Nanobody design against a Bacillaceae GIY-YIG domain-containing protein

The nanobody covers a patch of strands, neighbouring loops and helix on its target, a GIY-YIG domain-containing protein from Bacillaceae. This surface mixes tyrosines and aliphatic side chains with polar groups.

Target sequence: MTFITLDQLIEQDALVIPQADAVLSSTEIKEGARFNSRGGVYTFYNRYLEPLYIGISVNVGKRVMEHFDTPKGNKDLCQYIKREPVYVSVFYEDRKTYQDIYESYLIQTMNPRFNVDKTGRKKV

Starting nanobody: QLQLVESGGGLVQAGGSLRLSCTASGSIGPAGWFRQGPGKEREFVAYISWSGSDTYYADSVKGRFTISRDNAKNTLYLQMNSLKSEDTAVYYCAANDANYISPTVWGKGTRVTVSS

In silico complex, binder last:
Amino acid sequence: MTFITLDQLIEQDALVIPQADAVLSSTEIKEGARFNSRGGVYTFYNRYLEPLYIGISVNVGKRVMEHFDTPKGNKDLCQYIKREPVYVSVFYEDRKTYQDIYESYLIQTMNPRFNVDKTGRKKV
Amino acid sequence: QLQLVESGGGLVQAGGSLRLSCTASGSIGPAGWFRQGPGKEREFVAYISWSGSDTYYADSVKGRFTISRDNAKNTLYLQMNSLKSEDTAVYYCAANDANYISPTVWGKGTRVTVSS
């Protein structure tokens, strides 16, 4: 059995991220298209192909709509979506631990614009 | 890793047309064209969704440029009509990998020069 550090995993691009299961544009979502009510990992992008936000949920269909409808999830993302077209890419994963691993890896490697520490403090 | 290669750049007279191609080593997801003019920052030109159903253009090229894709050939196109001197730039294709959520992949660029 071979163990690697998180730094090695990131440096080597060694984590296999599941294939995207669905991609919907903000136009399609406004016209009624929805992701499935499953657990998963989702990423918002702008039309410049820049990652805006990565998140996880036990219900991706509901969670993505909350980002469109209310600033409570992320105020900056909500305001951005009102001004600019976006698209959302999703892969489904119902296992919470796997969701957490994928989210952390993707945030670290893609550095999405609106995934910031909202506490303003670092743990000592 | 997905690799992208642009082609079709060259010298063209103002008012002329040029077609750029971007060939990918594998399946590409949402994709776009960008350009960088002399002494300028790289700027957005056009976007196309994975299905091809959604397209967006920078205001400066709207009505003159058309983005398209052929997913069977893993190829992205930019048809550029009514070219102007201000369209002179290195043109880059960019795409998300169709296989997973990942950072955007960029081509090395192809040079377009529009002469007066």

Every structure and binding outcome here comes from prediction, with nothing measured. Numbering runs sequentially along each chain, without an antibody scheme. Each candidate mutates the template, meaning the best binder so far, and residues are the binder's unless labelled as the target's.

1. Y47F and P103L alter a tyrosine lying against target R47, L49 and Y87 and a proline on target M110. The result is a predicted loss. No reliable pose emerges, so contacts cannot explain it.

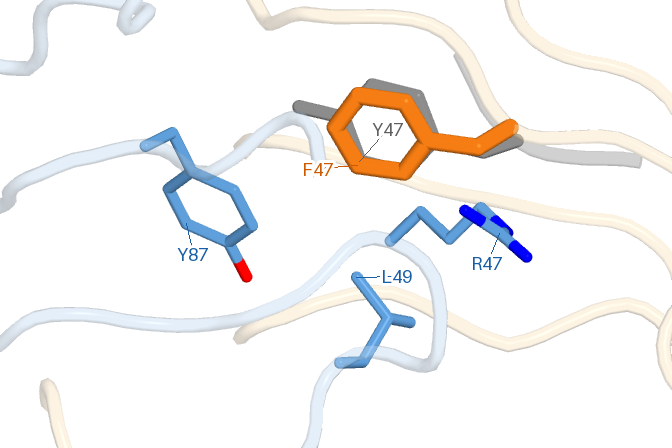
Y47F is shown with the old side chain gray, the new one orange, and target R47, L49 and Y87 blue. The close-ups each come from a single predicted structure, whose polar contacts are dashed; the discussion ignores those that don't recur across predictions.

2. Y47E replaces the same tyrosine, while W50F shrinks the ring resting on target V23. A predicted loss follows, with the binder's placement uncertain. Glutamate could pair with target R47, but probably replaces aromatic packing poorly.

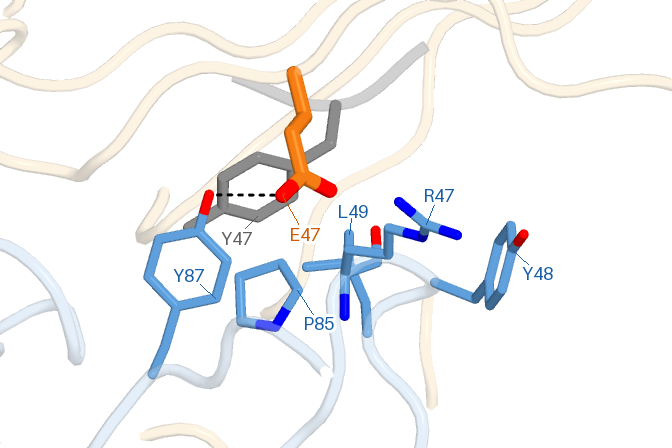
Y47E appears with target R47, L49 and Y87.

3. D54E lengthens the hydrogen-bond partner of target S25, and I101E changes a residue nestled among target T43, S89, F91, L106 and M110. Together they give a predicted loss. The pose is unresolved, though charge in that largely nonpolar pocket is a plausible cost.

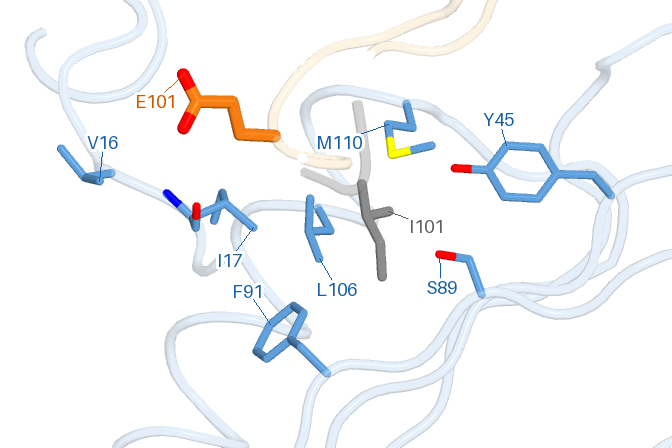
I101E is overlaid on the template pose near target F91, L106 and M110.

4. S53L changes a serine grazing target E28, and Y56R a ring against target R47 and P85. This is a predicted loss, without a dependable pose. The new arginine may repel target R47.

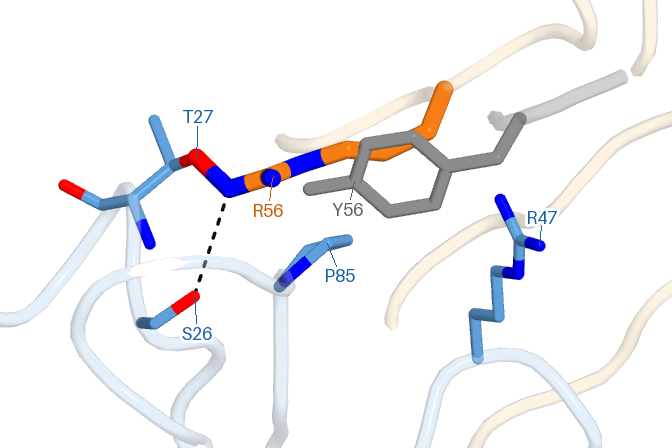
Y56R is drawn beside target R47 and P85.

5. G32E and S102N affect light contacts, the first with target L49 and the second with target Y45 and M110. A loss is predicted, and the binder has no clear placement. Glutamate may not fit where glycine sits.

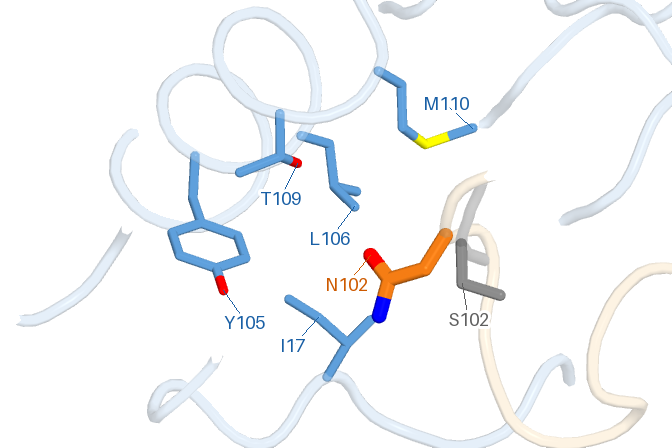
S102N is laid onto the template pose near target I17, L106 and M110.

6. P30Y replaces a proline on target Y87, and S53N the serine near target E28. The pair brings a predicted loss. No trustworthy pose results, but giving up proline's compact, rigid ring may disturb its loop.

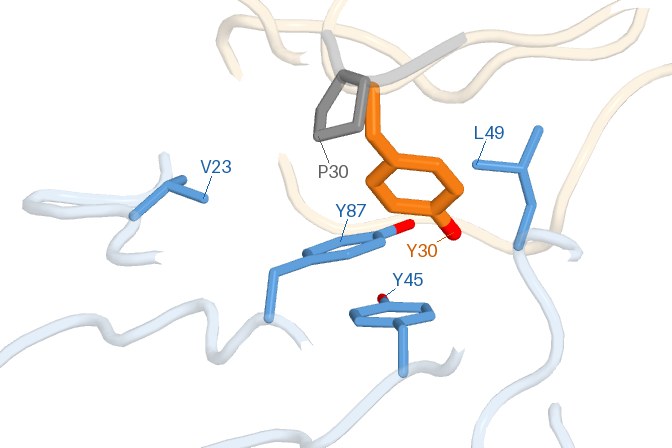
P30Y is superimposed on the template pose by target V23 and Y87.

7. S102H changes the serine brushing target Y45 and M110, and P103L the proline on target M110. A predicted gain makes this the template. H102 lies against target I17, L106 and M110, L103 has no persistent contact, and S51 gains a hydrogen bond to target E28. N96 loses its packing on target Y45, N99 its backbone bond to target A20, and I101 its contact with target T43. Histidine filling a nonpolar recess likely outweighs these, though its effect is not isolated.

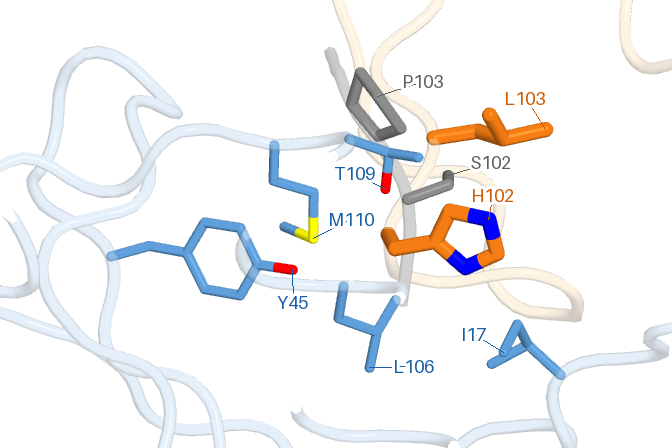
S102H and P103L are shown with target I17, Y45, L106 and M110.

8. Y47F removes the hydroxyl from the ring on target R47, L49 and Y87, and I101G strips a residue whose backbone now hydrogen-bonds to target Y45. Both carry forward on a predicted gain. Those contacts persist, P30 reaches target V23, and the H102 backbone bonds to target Y45. Glycine may let the loop settle. The template now holds both mutations from candidate 1, suggesting that their effect depends on context.

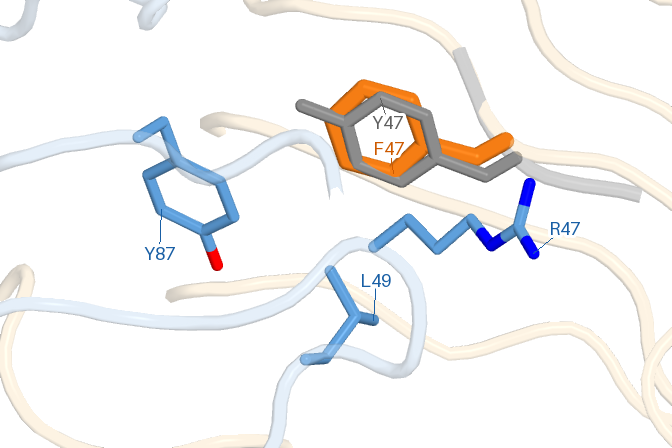
Y47F sits among target R47, L49 and Y87.

9. F47I swaps that ring for a branched chain, and N99L replaces an asparagine against target Q19. The predicted loss is large, leaving no credible pose. Isoleucine may lack the flat face this patch suits, and leucine may match the polar glutamine poorly.

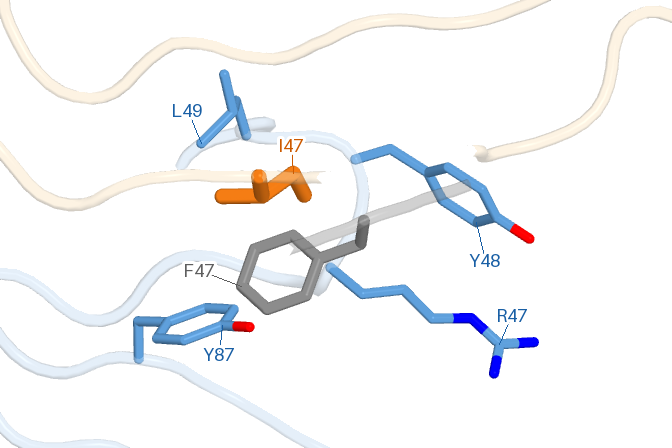
F47I is pictured with target R47, L49 and Y87.

10. Y56R replaces the ring on target R47 and P85, while G101N adds a side chain where the backbone bonds to target Y45. A large predicted loss results, with placement unresolved. Charge repulsion is again possible, as is a constrained loop.

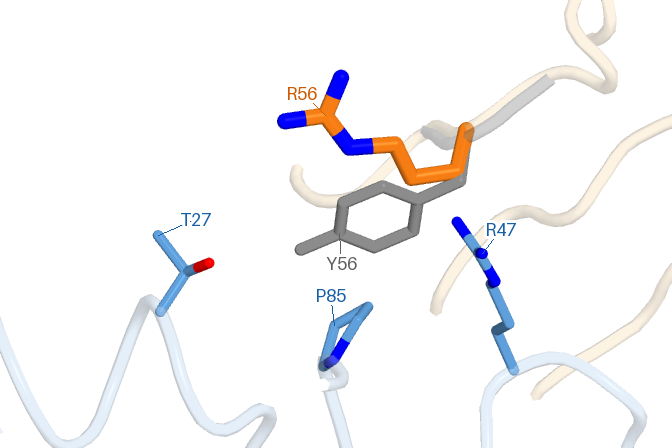
Y56R is overlaid on the template pose beside target T27, R47 and P85.

11. G32K enlarges the glycine skimming target L49, and N99G removes the side chain on target Q19. They produce a steep predicted loss and no reliable pose. Both charges at position 32 now accompany losses, perhaps because space is tight.

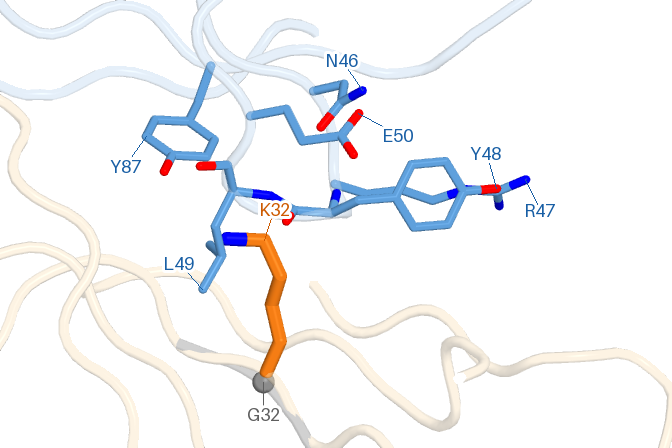
G32K is placed on the template pose near target R47, Y48 and L49.

12. A31I enlarges an alanine just touching target L49, and S51Y replaces a hydrogen-bond partner of target E28. The candidate shows a large predicted loss. Its pose is uncertain, but added bulk could crowd the interface and break the serine's bond.

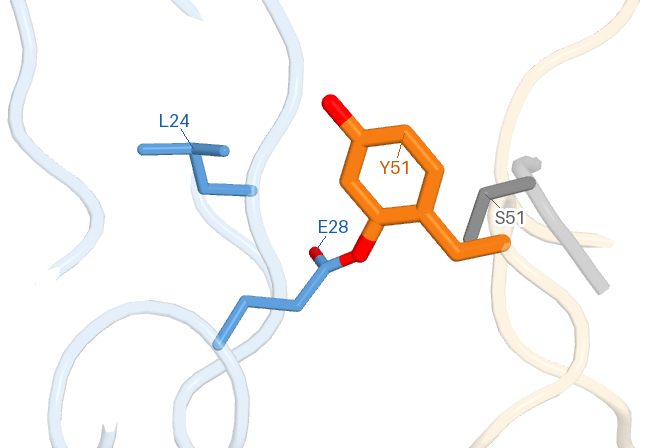
S51Y appears next to target L24 and E28.

13. Y56G deletes the ring on target R47 and P85, and T104V changes a threonine that rests on target L49 and bonds to its backbone. A large loss is predicted, without a settled pose. Lost ring packing and valine's lack of a hydroxyl are both plausible causes.

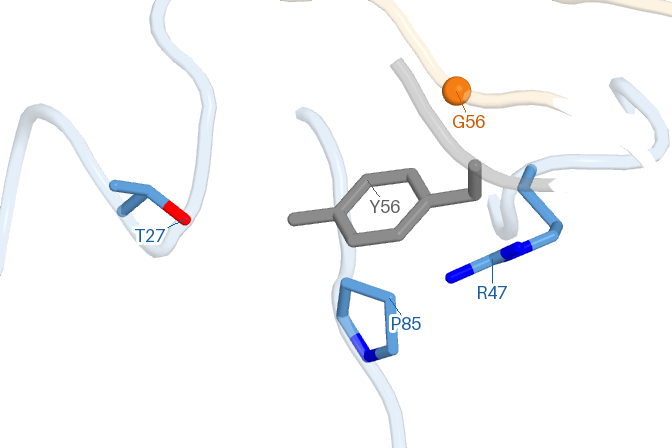
Y56G is shown with target T27, R47 and P85.

14. F47D replaces the ring against target R47, L49 and Y87, and S53Y a serine now hydrogen-bonded to target E28. The outcome is a large predicted loss, with no dependable placement. As with glutamate and isoleucine at position 47, the missing ring may matter, although each comes with another mutation.

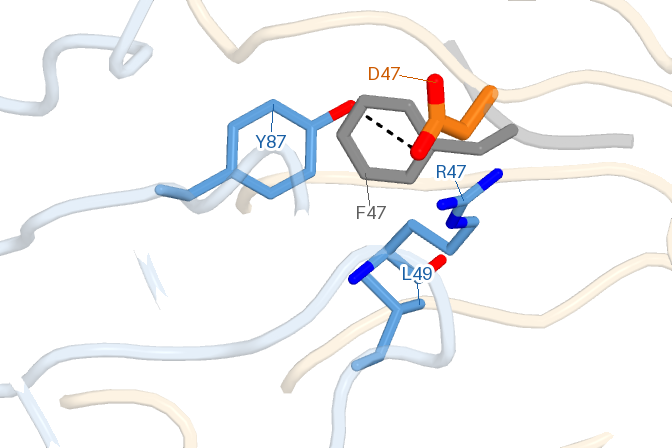
F47D is drawn among target R47, L49 and Y87.

15. W50S trims the tryptophan on target V23, and A98Q extends an alanine lightly touching target Q19 and A20. This yields a predicted gain and becomes the template. Q98 rests on target A20, pairs with it backbone to backbone, and hydrogen-bonds to target S89. S50 only grazes target V23, and G101 loses its bond to target Y45. The glutamine's contacts probably compensate, though removing the bulky tryptophan may also help.

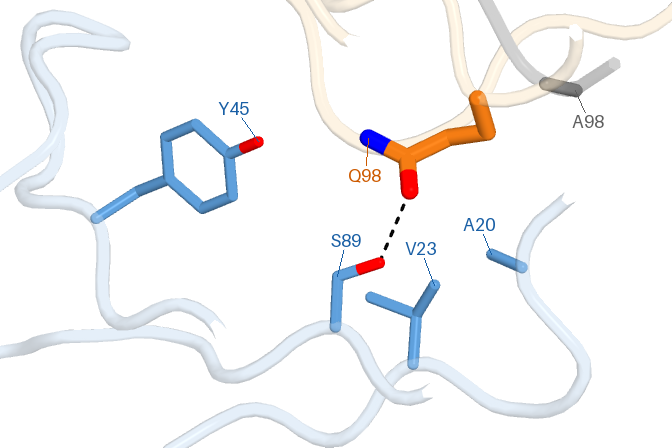
A98Q is seen with target A20, V23, Y45 and S89.

16. D54N neutralizes an aspartate that bonds to target S25 and lies against target T27, while L103F enlarges a leucine brushing target T109 and M110. The predicted loss is large, and the pose is unresolved. The bond may benefit from the charge, or phenylalanine may crowd the target helix.

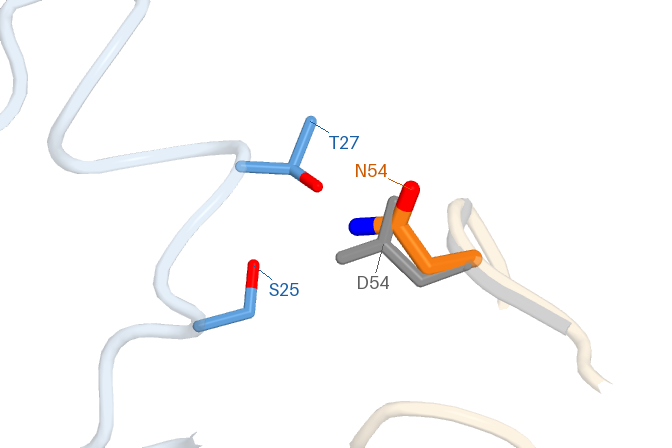
D54N is laid onto the template pose beside target S25 and T27.

17. D54E lengthens that aspartate, and N96V replaces an asparagine that rests on target Y45 and hydrogen-bonds to target Y87 and the target L49 backbone. A large predicted loss follows. E54 bonds to target S25, T27 and Y87, but V96 keeps only the packing, and Q98 loses its bond to target S89. The added bonds apparently cannot replace those around position 96, although D54E also features in candidate 3 and may itself be costly.

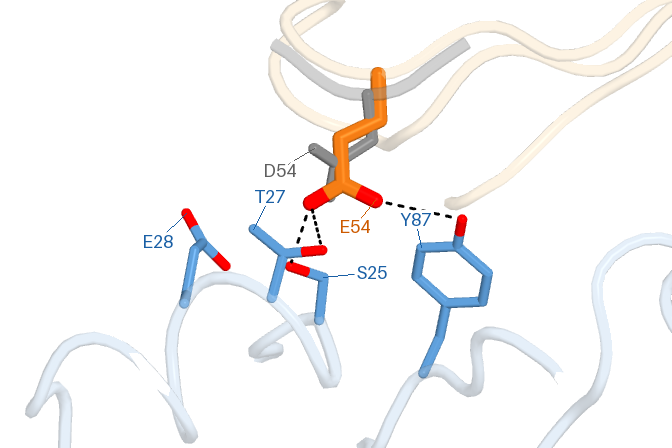
D54E is shown with target S25, T27, E28 and Y87.

Candidate 15 is the best design overall, carrying Y47F, W50S, A98Q, I101G, S102H and P103L. It is a large predicted gain over the start, with moderate confidence in its modelled interface.

Final nanobody: QLQLVESGGGLVQAGGSLRLSCTASGSIGPAGWFRQGPGKEREFVAFISSSGSDTYYADSVKGRFTISRDNAKNTLYLQMNSLKSEDTAVYYCAANDQNYGHLTVWGKGTRVTVSS

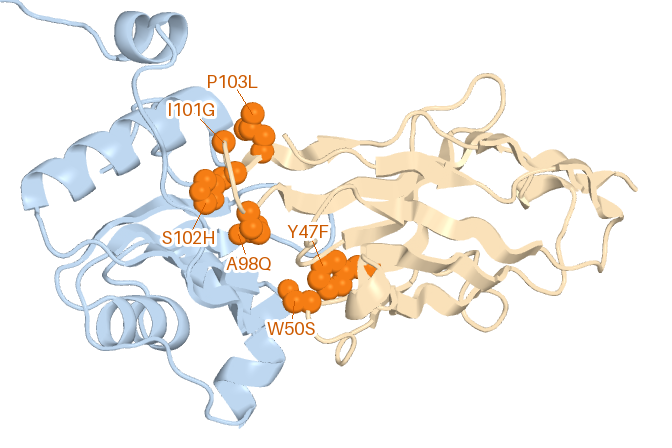
The final complex shows the target in pale blue and the binder in pale orange, with side chains that differ from the start as orange spheres.

The predictions favor a binder that lays rings across the target's R47, Y48, L49, P85 and Y87, using P30, F34, F44, F47 and Y56. They also favor histidine at 102, reaching target I17, F91, L106 and M110. Polar side chains complete the interface: D54 bonds to target S25, N96 to target Y87, Q98 to target S89, and both N96 and T104 to the target L49 backbone, while N99 rests on target Q19. Positions 50 and 101 can be small in this setting.

Because every candidate pairs two mutations, the cautions are provisional. The predictions argue against removing the rings at 47 and 56, placing charge at 32 or 101, adding bulk at 30, 31, 51 or 53, altering D54 or N99, and trading the hydrogen-bonding groups at 96 and 104 for nonpolar ones.